The starting design was an antibody Fv directed against fibrinogen-related protein 1 isoform 4 from Penaeus vannamei, possibly a single domain of it. It sat across a largely acidic stretch of loops and an adjoining piece of helix. Nothing was measured in a laboratory: all structures were computed, and each outcome was judged by how the modelled interface scored.

Target sequence: MRPRRRVSARRTSGSGSGGWTTFLKRQQQSVQEDFARQWEEYRDGFGDVNSEHWLGLENLHKMTAAEPMVLRLEVKAFDGASRWAEWGTFSVADSETQYKLTVGDYSANSTLGDPLTFSRNISGMAFSTLDRDNDKLSLDCVEYYSSGGGWWYASCSDIKPTAPLTSSGRLNTLMTMWWTTSYPQWTSLKEVKFMFRPKERSEFCML

Starting design: VH: QVQLQQSGPELVRPGVSVKISCKGSGYTFSKHAMHWVKQSHAESLEWIGVIIIIFDEINYNQKFKDKATMTVDISSSTAYLELARLTSEDSAIYYCARAYGKKLFAAYWGQGTLVTVSS VL: DIVMTQTPKFLLVSAGDKVTITCKASQSVSSFITWYQQKPGQSPKLLIYYAQYRATGVPDRFTGSGYGTDFTFTISTVQAEDLAVYFCQQSRNYPYTFGGGTKVEIK

Residues are numbered sequentially along each chain. Heavy-chain CDR-H3 presented Lys102 and Lys103 to target aspartates, while CDR-H2 covered a hydrophobic patch formed by target Leu137, Leu139 and Tyr144. The light chain lay against target Leu130 and added hydrogen bonds around it.

Design 1 combined heavy-chain p.Glu57Trp and p.Lys103Tyr, and predicted binding was much weaker. Glu57 had hydrogen-bonded to target Tyr144, while Lys103 had formed a salt bridge with target Asp140 and a hydrogen bond to the Leu130 backbone. The variant could not be placed reliably. Lost charge pairing or added aromatic bulk could have been responsible.

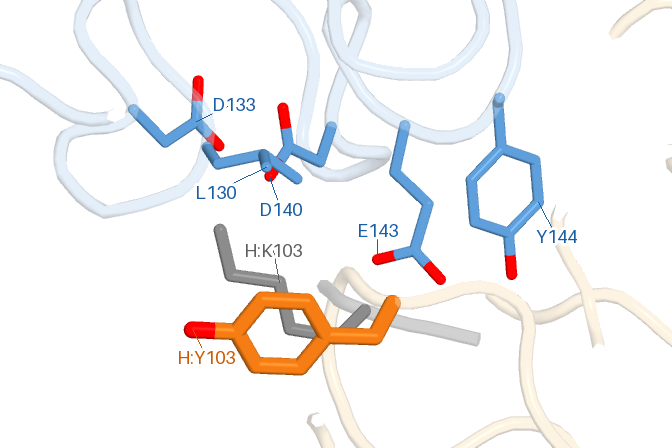
Heavy-chain p.Lys103Tyr is shown near target Leu130, Asp140 and Glu143, with the old side chain gray, the new one orange and target residues blue. These views use one predicted model apiece and draw its polar contacts as dashes; only those that persist from model to model count as bonds in the text.

Design 2, with heavy-chain p.Leu104Phe and light-chain p.Tyr53Phe, was far inferior by the score. Leu104 had rested against target Glu143 and Tyr144, its backbone hydrogen-bonding to Glu143. Tyr53 had hydrogen-bonded to target Gln38 and Asp131, which a phenylalanine side chain cannot do. No dependable binding mode emerged, and the two effects could not be separated.

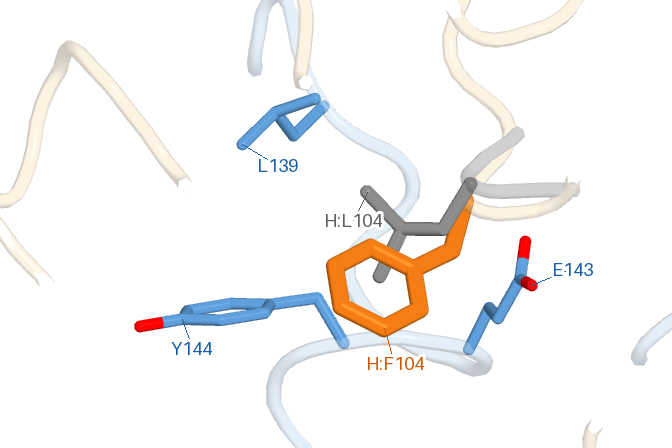
Heavy-chain p.Leu104Phe is shown with target Leu139, Glu143 and Tyr144.

Heavy-chain p.Glu57Tyr and p.Leu104Glu in design 3 also weakened predicted binding greatly. The first replaced the carboxylate that had bonded to target Tyr144, and the second put an acid where leucine had adjoined target Glu143. Repulsion was plausible, but the variant's position was too uncertain to show it.

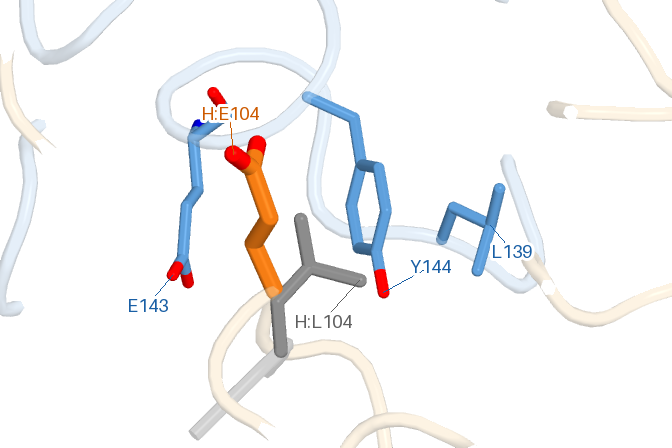
Heavy-chain p.Leu104Glu is shown beside target Leu139, Glu143 and Tyr144.

Design 4 carried heavy-chain p.Glu57Asp and p.Gly101Asn and was superior by the score, becoming the incumbent. Asp57 kept the hydrogen bond to target Tyr144 but no longer lay against that residue. Position 101 made no persistent target contact as either glycine or asparagine. The contacts did not explain the gain, and neither substitution could be credited alone.

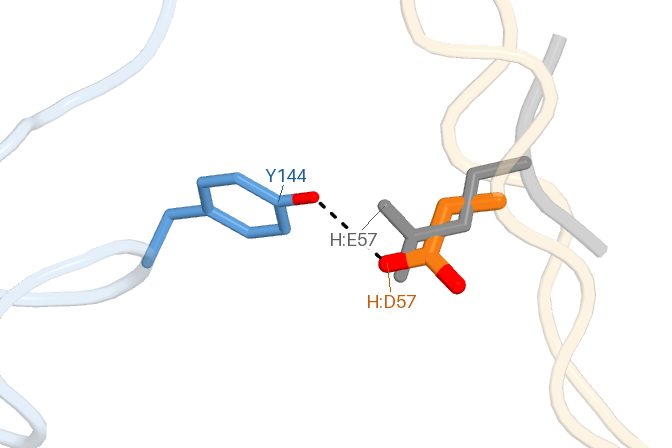
Heavy-chain p.Glu57Asp is shown with target Tyr144.

With light-chain p.Ser30Tyr and p.Tyr53Val, design 5 had far weaker predicted binding than the incumbent. Ser30 had hydrogen-bonded to target Asp34, and Tyr53 to target Gln38 and Asp131. The variant had no trustworthy placement. A large ring may have fitted poorly in place of serine, and valine offered neither the reach nor the hydroxyl of tyrosine.

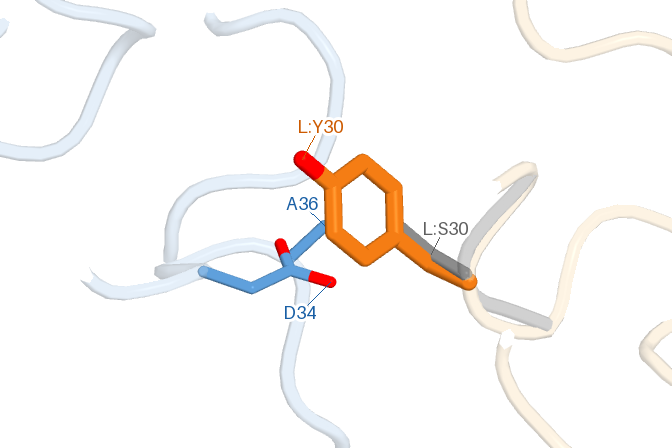
Light-chain p.Ser30Tyr is shown near target Asp34 and Ala36, with the variant laid onto the earlier design's pose.

Design 6 made the single substitution heavy-chain p.Leu104Arg and was greatly inferior by the score. Although target Glu143 offered an opposite charge, the close fit of leucine against Glu143 and Tyr144 gave way to an unresolved binding mode. Together with the phenylalanine and glutamate variants, this suggested that the site suited a moderately sized aliphatic side chain.

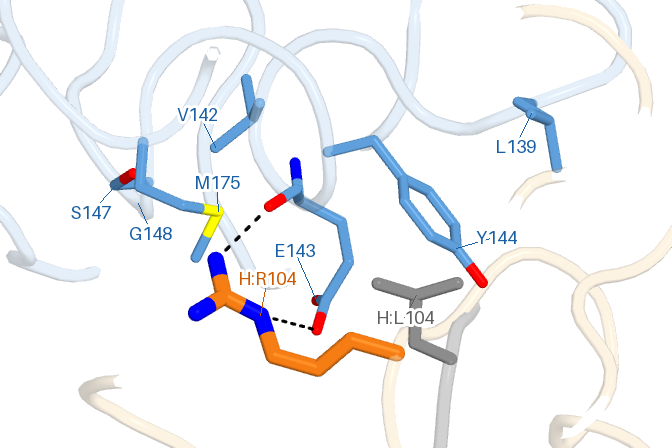
Heavy-chain p.Leu104Arg is shown among target residues including Leu139, Glu143 and Tyr144.

Predicted binding was stronger for design 7, which added heavy-chain p.Ile52Val and p.Ile54Leu and became the incumbent. Ile52 had been touching target Leu139 and Tyr144, whereas Val52 reached only Tyr144. Ile54 had leaned on Leu139, whereas Leu54 merely grazed Ser138 and Leu139. Both positions stayed hydrophobic, and the reduced contact gave no evident reason for the improvement.

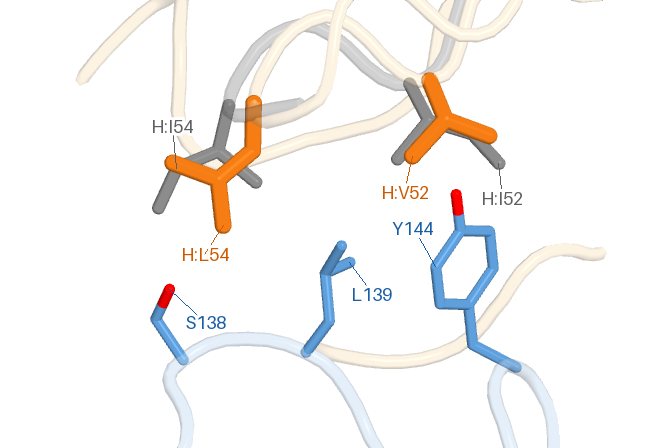
Heavy-chain p.Ile52Val and p.Ile54Leu are shown with target Ser138, Leu139 and Tyr144.

Design 8 introduced light-chain p.Ser28Asp and p.Arg92Gln and proved far inferior by the score. Ser28 had brushed target Asp34, and Arg92 had hydrogen-bonded to the backbone of target Ser147. No reliable complex was obtained. Both substitutions made the Fv more negative, which probably suited this acidic surface poorly.

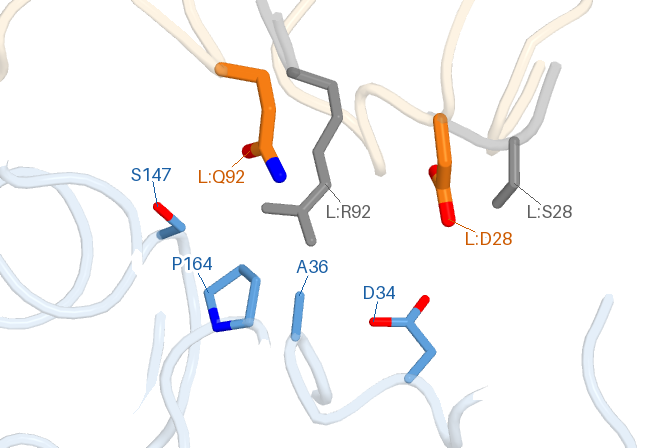
Light-chain p.Arg92Gln and p.Ser28Asp are shown with target Asp34, Ala36, Ser147 and Pro164.

Light-chain p.Tyr50Ile alone gave design 9 stronger predicted binding, and it became the incumbent. Tyr50 had contacted target Leu130 and hydrogen-bonded to Glu143. Ile50 gave up that bond and nestled against target Gln38, Leu130 and Asp131. Meanwhile, heavy-chain Lys103 gained a salt bridge with Glu143. Removing the tyrosine may have freed that carboxylate for a charged partner.

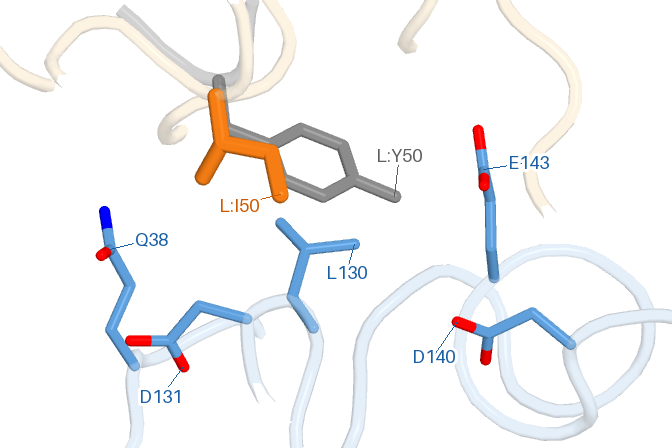
Light-chain p.Tyr50Ile is shown with target Gln38, Leu130, Asp131, Asp140 and Glu143.

In design 10, light-chain p.Arg92Tyr left predicted binding much weaker. The hydrogen bond to the target Ser147 backbone disappeared, and Tyr92 only skimmed Ser147 and Met175. Light-chain Ser30 also switched its hydrogen bond from target Asp34 to the Ala36 backbone. Arginine's long, positively charged donor group appeared to matter, consistent with the earlier glutamine variant.

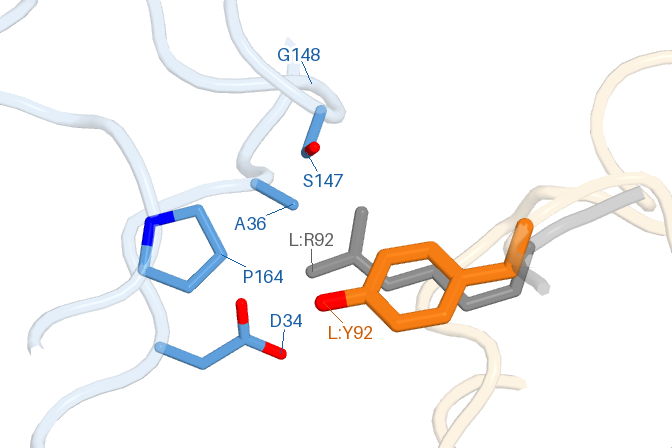
Light-chain p.Arg92Tyr is shown with target Asp34, Ala36, Ser147 and Gly148.

Design 11 paired heavy-chain p.Lys102Leu with p.Lys103Leu and was far inferior by the score. Lys102 had formed salt bridges with target Asp133 and Asp135 and hydrogen bonds with the backbones of Leu137 and Asp140. Lys103 had bridged target Asp140 and Glu143. Leucine could supply none of these side-chain bonds, which probably explained why the variant found no convincing position, although the share of each lysine remained unknown.

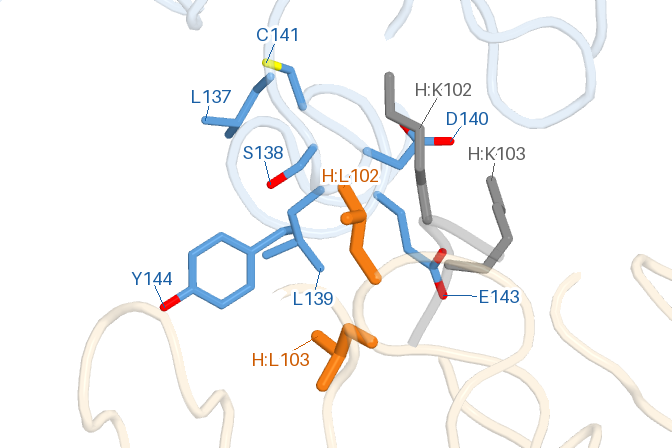
Heavy-chain p.Lys102Leu and p.Lys103Leu are shown near target Leu137, Asp140 and Glu143, with the variant laid onto the earlier design's pose.

For design 12, heavy-chain p.Asp57Glu and light-chain p.Ser31Asp, predicted binding was again much weaker. Asp57 had hydrogen-bonded to target Tyr144 and Ser31 to target Gln38, and the new complex could not be modelled with confidence. Because Glu57 had supported an interface in the starting design, the extra acid at light-chain 31 was the likelier cause, though it was not tested alone.

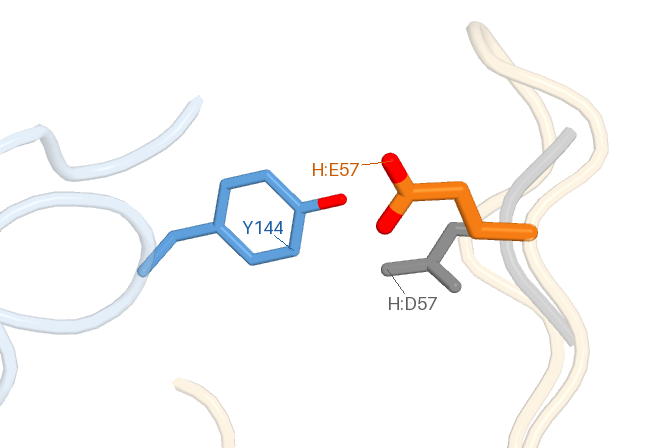
Heavy-chain p.Asp57Glu is shown with target Tyr144, with the variant laid onto the earlier design's pose.

Design 13, bearing heavy-chain p.Phe55Ile and p.Phe105Leu, was inferior by the score. Phe55 had spanned target Leu137, Leu139 and Tyr144, but Ile55 retained only Tyr144. Position 105 made marginal contact with target Glu143 both before and after. Poorer coverage of the hydrophobic patch offered an explanation, although an effect of Leu105 could not be excluded.

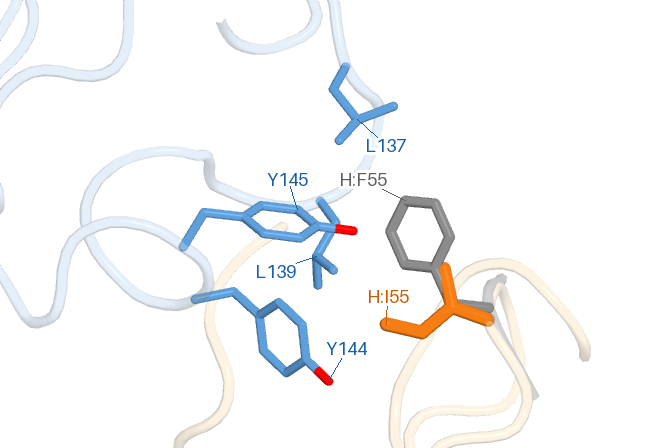
Heavy-chain p.Phe55Ile is shown with target Leu137, Leu139, Tyr144 and Tyr145.

Heavy-chain p.Phe55Thr with light-chain p.Tyr53Phe made predicted binding far weaker in design 14. A small polar residue replaced the ring covering target Leu137, Leu139 and Tyr144, and Tyr53 lost the hydroxyl that had bonded to target Asp131. Either loss could have contributed, and the variant's orientation remained uncertain.

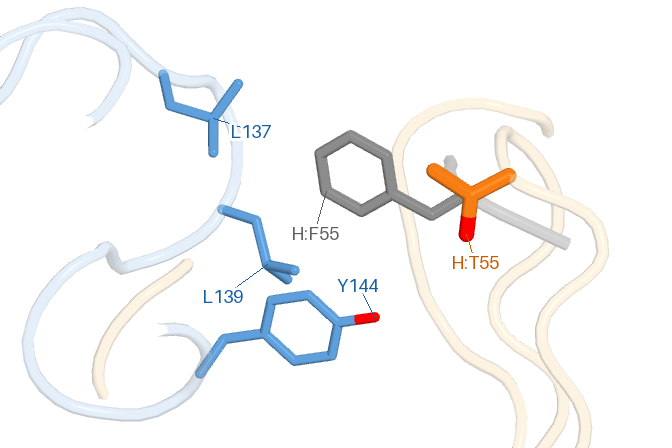
Heavy-chain p.Phe55Thr is shown near target Leu137, Leu139 and Tyr144, with the variant laid onto the earlier design's pose.

Design 9 was the best overall, with a confidently modelled interface and far stronger predicted binding than the start. It carried heavy-chain p.Ile52Val, p.Ile54Leu, p.Glu57Asp and p.Gly101Asn, together with light-chain p.Tyr50Ile.

Final design: VH: QVQLQQSGPELVRPGVSVKISCKGSGYTFSKHAMHWVKQSHAESLEWIGVIVILFDDINYNQKFKDKATMTVDISSSTAYLELARLTSEDSAIYYCARAYNKKLFAAYWGQGTLVTVSS VL: DIVMTQTPKFLLVSAGDKVTITCKASQSVSSFITWYQQKPGQSPKLLIYIAQYRATGVPDRFTGSGYGTDFTFTISTVQAEDLAVYFCQQSRNYPYTFGGGTKVEIK

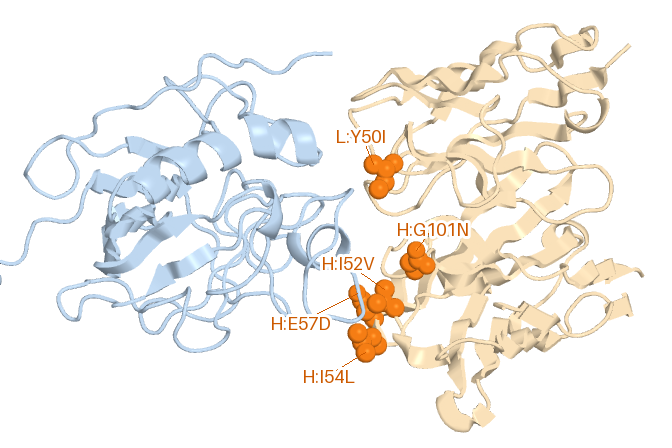
The whole final complex is shown with the target pale blue, the binder pale orange and side chains that differ from the start as orange spheres.

The predictions favored a binder that met the target's acidic cluster with heavy-chain Lys102 and Lys103, and its hydrophobic patch with aromatic Phe55 and aliphatic Val52 and Leu104. A short acid at heavy-chain 57 suited target Tyr144. In the light chain, they favored isoleucine at 50 against target Leu130 and arginine at 92 toward the Ser147 backbone. Hydrogen-bonding side chains at light-chain 30, 31, 52, 53 and 67 engaged target Asp34, Gln38 and Asp131.

Arginine at heavy-chain 104 and tyrosine at light-chain 92 were each disfavored on their own. Paired substitutions argued, less directly, against removing the lysines, adding acids near target carboxylates, shrinking heavy-chain Phe55, placing large rings at heavy-chain 57 or 104, and removing the hydroxyl of light-chain Tyr53.